# Designing a minibinder against a phage gp6-like head-tail connector protein

The target is a phage gp6-like head-tail connector protein.

Target sequence: MFLLDEKLLEDFKSRMRIFHAADDDNLKNILESSKVAVKRWCGTDNVSNPEIRELVIERSRYVYNDSLEFFNENFQSELMAVSLSHYDEGDD

Starting binder sequence: SKEEKKFRRLFNRLIAFANAMIEDFAYYEKKAGKPAHIEEKKKRAEKHAYLRLEREKFRALAKKAYADGDRKALDEVIEAMEKFASQ

Predicted starting complex, target first:
């Protein structure tokens, strides 16, 4: 059974259709940067939450494809919805 | 009270979200690209400036609603932000 972070990496690689391990350190760094960003926007980086997990993976895909400058504008509605759904559960 | 705590948490979450989006759009507004695409970069910078400025307006309205203790006004700001985000 994979640890949650290892499963996150495997899910990200599957989304990207990457089937080798040669770039894993880079992909892990991208995922960690995305967890930091999603925590800034939504108040939590808990990837056991499917909505948070999807945002982390999607931001990471934008980073990998050198498209990060489009992420915020393309995901404004989703980011806001997820952020506000956690206002009573976040750290403040 | 629980209701006062929820009002404060909603405001704090909304402000944190707005601050993060404003900072990100400001970053991309200023980000230099390759010279070969100068006109496209100007259009993108203008788009990011527009997004930043609108969210700054929403942030100010949210701060006023919170200072007034006006949950209905804060909910109205949130609704306007949601409509803006979905265009």
């Amino acid at each position: 059974m994979f640890l949650l972070d290892e499963k996150l990496l495997e899910d990200f690689k599957s989304r990207m259709r990457i089937f080798h391990a040669a770039d894993d350190d880079n992909l892990k760094n991208i995922l960690e940067s995305s967890k930091v960003a999603v925590k800034r926007w939504c108040g939590t980086d808990n990837v056991s939450n499917p909505e948070i997990r999807e945002l982390v993976i999607e931001r990471s895909r934008y980073v990998y494809n050198d498209s990060l400058e489009f992420f915020n504008e393309n995901f404004q509605s989703e980011l806001m919805a997820v952020s506000l759904s956690h206002y009573d559960e976040g750290d403040d | 009270s629980k209701e006062e705590k929820k009002f404060r948490r909603l405001f704090n979450r909304l402000i944190a979200f707005a601050n993060a989006m404003i900072e990100d759009f400001a970053y991309y507004e200023k980000k230099a690209g390759k010279p070969a695409h100068i006109e496209e970069k100007k259009k993108r910078a203008e788009k990011h400036a527009y997004l930043r400025l609108e969210r700054e307006k929403f942030r100010a309205l949210a701060k006023k609603a919170y200072a007034d203790g006006d949950r209905k006004a804060l909910d109205e700001v949130i609704e306007a932000m949601e409509k803006f985000a979905s265009q």

All structures and binding effects described here come from prediction rather than measurement.

## Round 1: K57R

Predicted binding by the K57R variant resembles that of the starting design. On binder helix 2, neither lysine nor arginine at this position makes steady contact with the target, and the positive charge is preserved. The replacement is not kept.

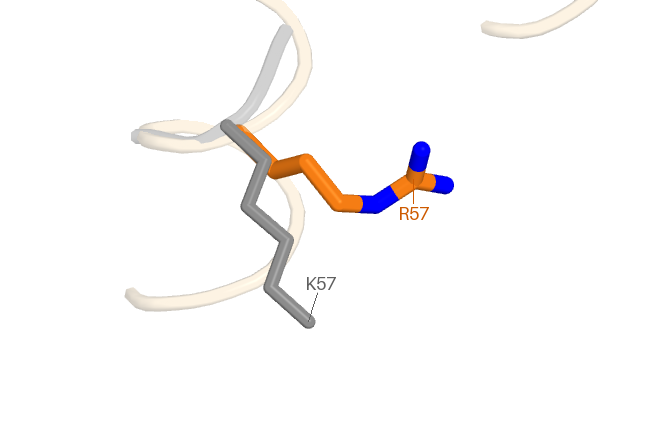
K57R, with the old side chain gray and the new one orange; target residues, blue in the close-ups, are too distant to appear here. Here and below, any dashes link polar atoms that lie close in one sampled model; the discussion ignores those that don't recur across predictions.

## Round 2: A20V and F84L

When A20V and F84L are modeled together, the complex is greatly destabilized, and the binder cannot be placed reliably. Binder A20, on helix 1, nestles against target R40 and W41, and its backbone hydrogen-bonds to R40. Binder F84, on helix 3, only grazes target Q76. Branched valine may crowd a spot suited to alanine, though either replacement could be responsible. Both are dropped.

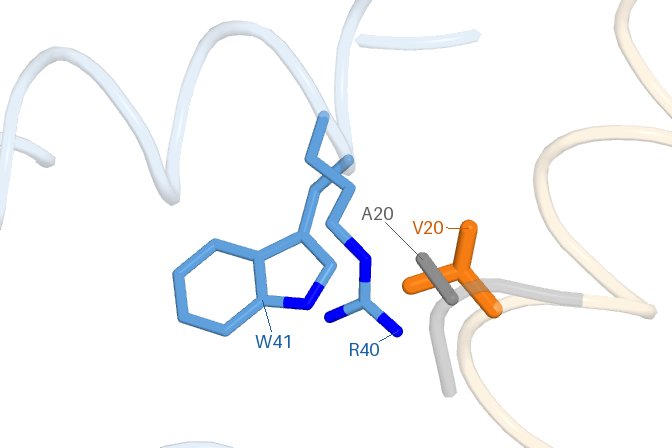
A20V beside target R40 and W41.

## Round 3: K47M

With K47M, predicted binding worsens sharply. Binder K47, on helix 2, forms a salt bridge with target E73, whereas the variant has no dependable bound arrangement. Methionine has a similar reach but no charge, which suggests that this charge pair helps position the binder. Lysine stays.

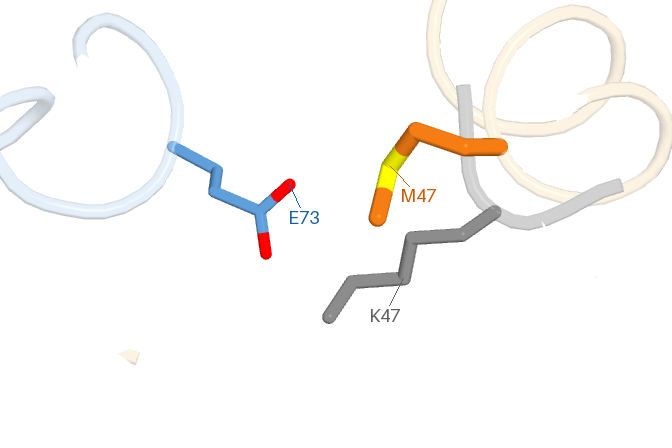
K47M overlaid on the earlier design's pose, with target E73.

## Round 4: M21V and E23L

The M21V and E23L variant is predicted to bind far less tightly than the best design so far. On helix 1, binder M21 lies against target N72, Q76 and L79, while binder E23 pairs with the charge of target R40. Valine shortens the first side chain and leucine neutralizes the second. Either change might explain why no trustworthy complex emerges, and neither is kept.

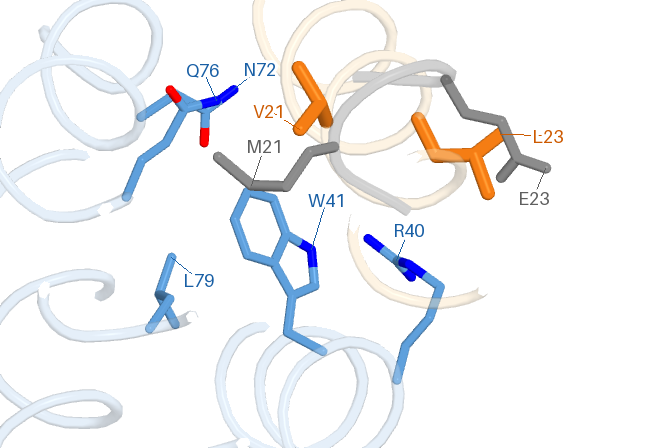
M21V and E23L with target R40, W41, N72, Q76 and L79.

## Round 5: K6W and F17M

The computed effect of K6W with F17M is strongly unfavorable, leaving the binder's placement uncertain. On helix 1, binder K6 rests against target D88, and binder F17 covers target L79, M80 and S83. Flexible methionine may fill this largely nonpolar patch less well than a flat ring, and tryptophan may suit an acidic neighbor less well than lysine. The pair is dropped.

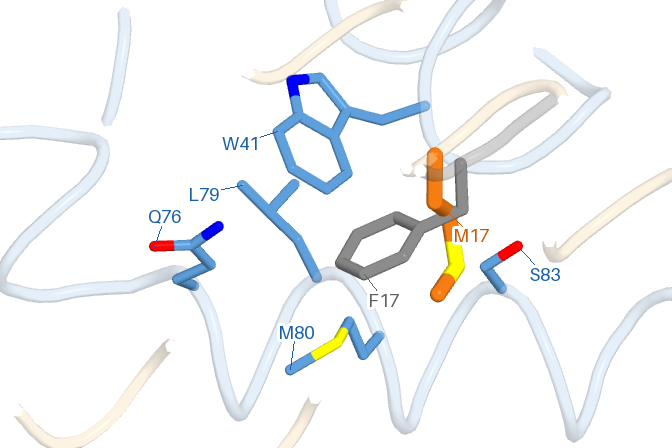
F17M among target W41, Q76, L79, M80 and S83.

## Round 6: M21Q and F25Y

Predicted binding by the M21Q and F25Y variant trails that of the best design so far. On helix 1, polar Q21 only brushes target N72 and L79, where methionine fits closely. Binder F25 lies against target N72, E73 and Q76; tyrosine keeps the N72 contact and hydrogen-bonds to the E73 backbone, but loses Q76. Binder R13 and L14 also lose their packing against target L84, as does binder D24 against target N72. The new hydrogen bond apparently cannot offset the looser fit, and neither replacement is kept.

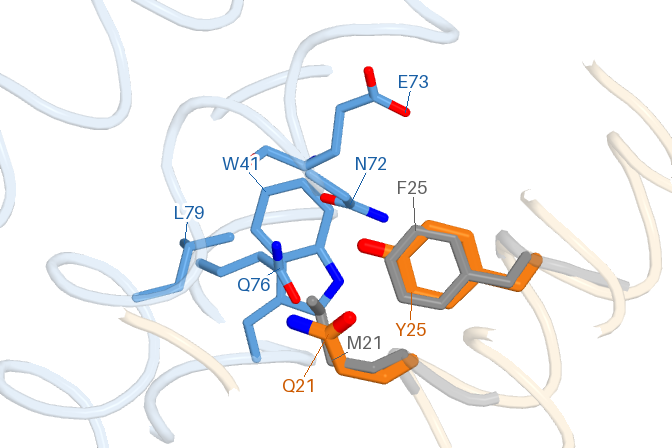
M21Q and F25Y with target W41, N72, E73, Q76 and L79.

## Round 7: S86A

When S86A is modeled, the complex is essentially unaffected. Serine and alanine at this end of binder helix 3 both just skim target S77, so the hydroxyl seems to contribute little. Serine stays.

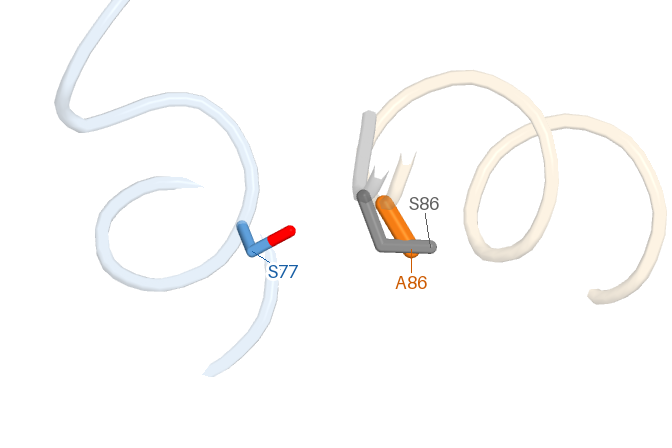
S86A near target S77.

## Round 8: R8Y and L10F

With R8Y and L10F, both on helix 1, predicted binding worsens. Binder L10 contacts target Y87, and the larger phenylalanine reaches target L84 as well. However, Y8 gives up arginine's faint contact with target D92, binder R9 loses its salt bridge to D92, and binder M21 loses its fit against target L79. Removing positive charge near the target's acidic tail may cost more than the added packing returns. Both are dropped.

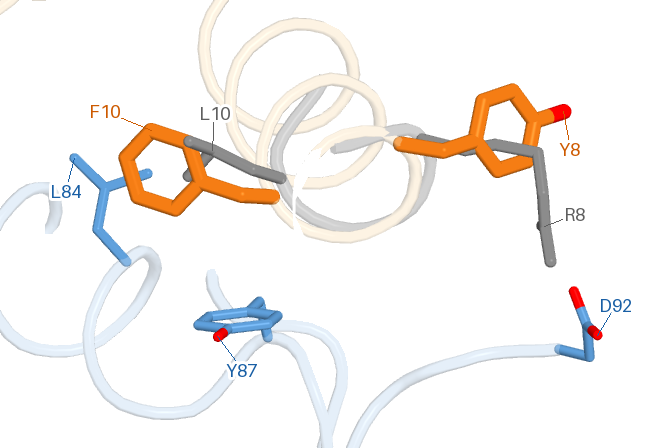
R8Y and L10F with target L84, Y87 and D92.

## Round 9: L10I and F17I

The L10I and F17I variant is expected to bind far less tightly than the best design so far, and its bound position is unresolved. Binder L10 normally meets target Y87, and binder F17 meets target L79, M80 and S83. Isoleucine branches close to the backbone and may fit these helix 1 sites poorly. Loss of the F17 ring is a suspect shared with round 5, although neither round isolates it. The pair is not kept.

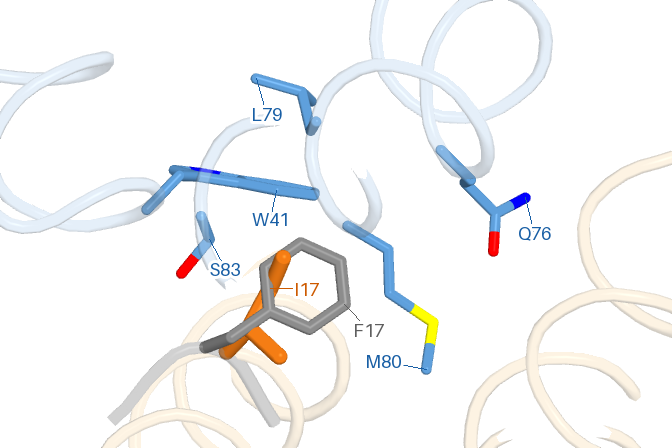
F17I among target W41, Q76, L79, M80 and S83.

## Round 10: Y28W

The computed effect of Y28W is about neutral. On binder helix 1, tryptophan lies against target L68 and E69 just as tyrosine does, though binder L14 loses its packing against target L84. Either large aromatic ring seems acceptable, and tyrosine stays.

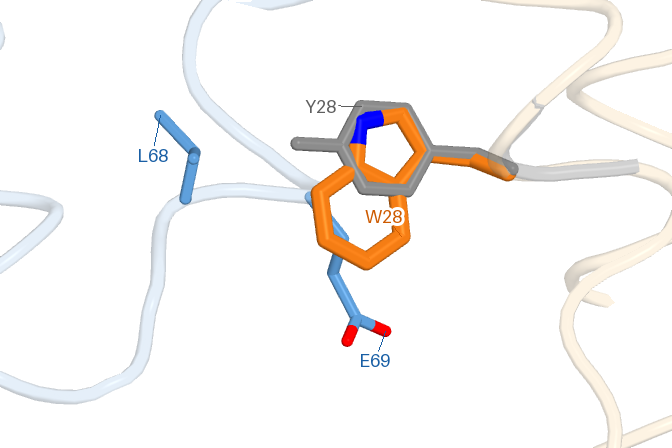
Y28W beside target L68 and E69.

## Round 11: H48N and R55Y

Predicted binding by the H48N and R55Y variant far surpasses that of the best design so far. On helix 2, binder R55 hydrogen-bonds to target Q76; tyrosine also makes such a bond and adds packing against that residue. Binder H48 lightly touches target E69 and E73, while asparagine has no steady contact. Tyrosine's combination of ring and hydroxyl is a plausible source of the gain, but H48N may contribute too. Both are carried forward.

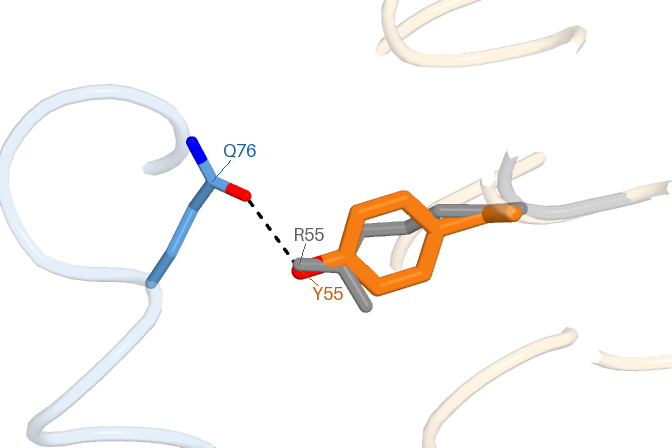
R55Y beside target Q76.

## Round 12: L14V and F84W

When L14V and F84W are modeled, the complex is stabilized. On binder helix 1, the shorter V14 retains only a trace of leucine's contact with target L84. On binder helix 3, W84 settles against target Q76, which phenylalanine hardly reaches.

The neighbors adjust. Binder F25 and Y55 stop packing against target Q76, binder Y55 and A85 now meet target M80, and A85 exchanges its packing against target S77 for a backbone hydrogen bond. The larger ring may drive this rearrangement, though its effect is not separated from that of L14V. Both are carried forward.

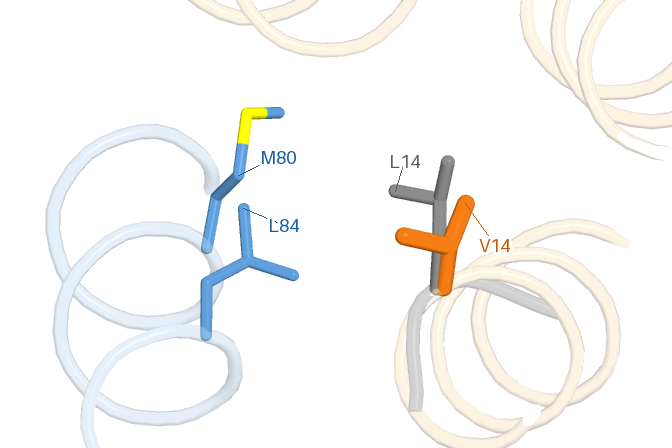
L14V with target M80 and L84.

## Round 13: K41M

With K41M, predicted binding worsens. Neither side chain at this binder helix 2 position steadily touches the target, so the contacts do not explain the decline. Lysine stays.

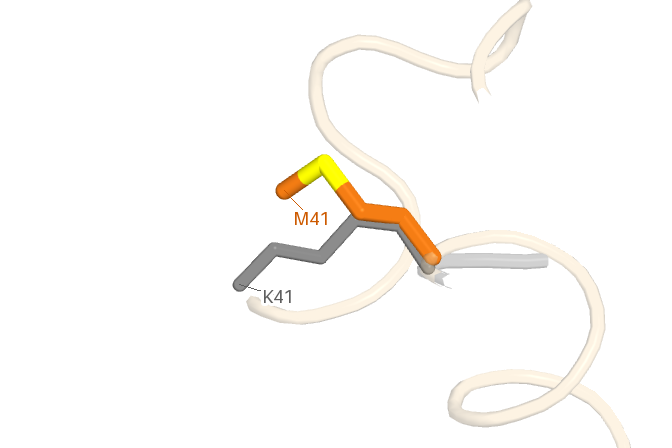
K41M, with no target residue close enough to show.

## Round 14: F11H and A18I

The F11H and A18I variant is predicted to bind about as tightly as the best design so far. Neither helix 1 position steadily engages the target, before or after. Binder V14 gains packing against target L84 without evident benefit, and the pair is not kept.

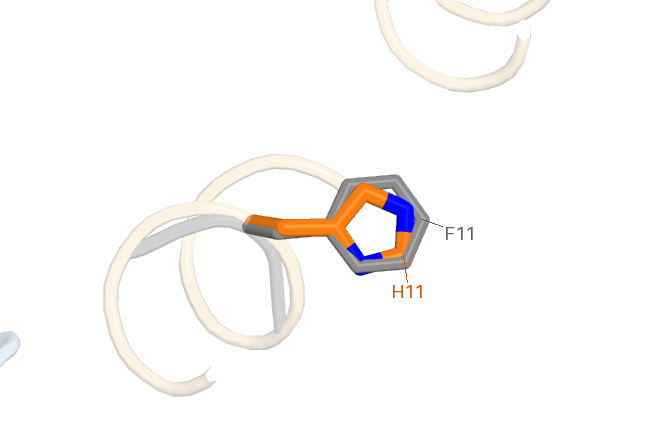
F11H, with no target residue near enough to draw.

## Round 15: A20I and Y28H

The computed effect of A20I with Y28H is strongly unfavorable. On helix 1, binder I20 still touches target R40 and W41, but the backbone hydrogen bond to R40 disappears. Binder D24 also loses its salt bridge to target R40 and its hydrogen bond to target W41. The smaller binder H28 keeps target E69 but loses L68. Elsewhere, binder F17 loses target S83, while binder Y55 regains packing against target Q76. As in round 2, bulk at position 20 may disturb the surrounding polar bonds, though the accompanying replacement could share the blame. Both are dropped.

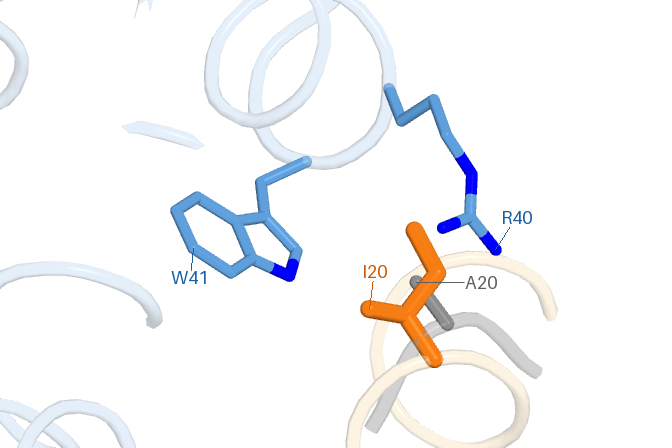
A20I beside target R40 and W41.

## Round 16: M21G and L51I

Predicted binding by the M21G and L51I variant falls far behind that of the best design so far. Binder G21 loses methionine's contacts with target N72, Q76 and L79, and merely grazes target W41. Binder D24, F25 and Y55 now lean on W41, while packing is lost between binder R13 and target L84, binder D24 and target N72, and binder Y55 and target M80.

Binder position 51, on helix 2, only brushes target E73 and Q76 with either side chain. Glycine is therefore the likelier cause, since it leaves a gap and tends to destabilize helices. Neither replacement is kept.

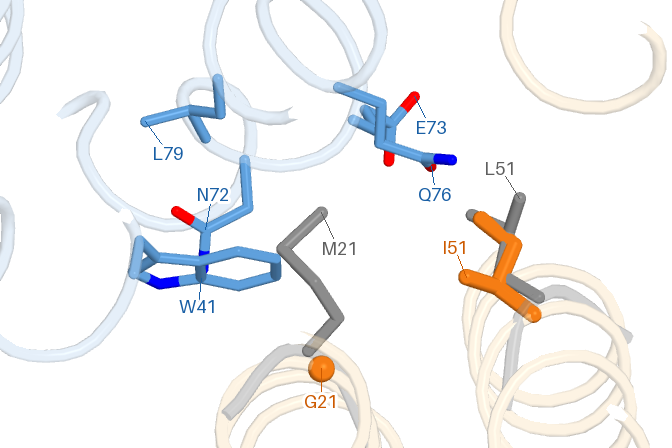
M21G and L51I with target W41, N72, E73, Q76 and L79.

## Round 17: P35G

When P35G is modeled, the complex is stabilized. This binder loop position has no steady target contact as proline or glycine, so the contacts offer no explanation. A more flexible loop might let the helices settle more favorably. The replacement is kept.

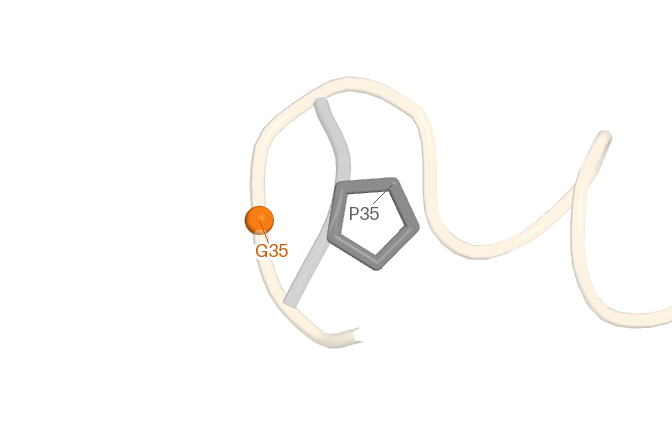
P35G, with no target residue close enough to appear.

## The final design

The best design overall carries L14V, P35G, H48N, R55Y and F84W. It has a confidently modeled interface and is predicted to bind far better than the starting design.

Final binder sequence: SKEEKKFRRLFNRVIAFANAMIEDFAYYEKKAGKGAHIEEKKKRAEKNAYLRLEYEKFRALAKKAYADGDRKALDEVIEAMEKWASQ

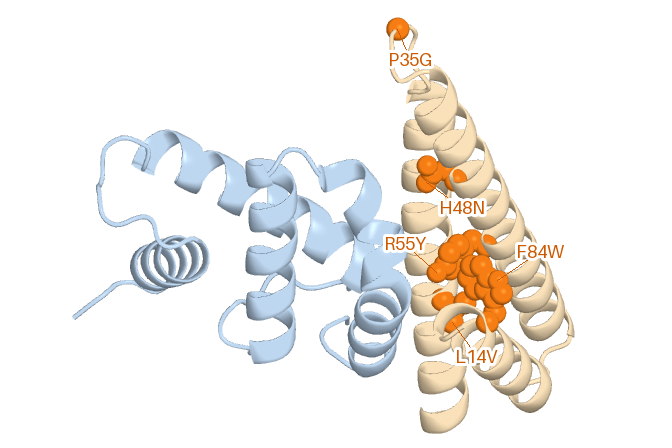
The final complex, with the target pale blue, the binder pale orange and side chains that differ from the start as orange spheres.

## What this target wants from a binder

The predictions favor an interface built around binder helix 1. Aromatic F17 covers target L79, M80 and S83, long nonpolar M21 reaches target N72, Q76 and L79, and small A20 fits against target R40 and W41. Binder R13 and F25 extend this surface, and tyrosine or tryptophan serves at position 28. From helices 2 and 3, the favored design brings large aromatics, Y55 and W84, to the patch around target Q76 and M80, although each was tested only alongside another replacement.

The predictions also favor complementary charges around this center. Binder E23 and D24 face target R40, binder R44 and K47 face target E69 and E73, and binder R8 and R9 face target D92 and D88. Among these, only K47 was tested alone.

The changes to avoid are neutralizing binder K47 and, on the evidence of paired replacements, enlarging A20, shortening M21 or making it polar, and removing the F17 ring. Positions without target contacts also deserve care, since the predictions prefer glycine to proline at binder position 35 and lysine to methionine at position 41.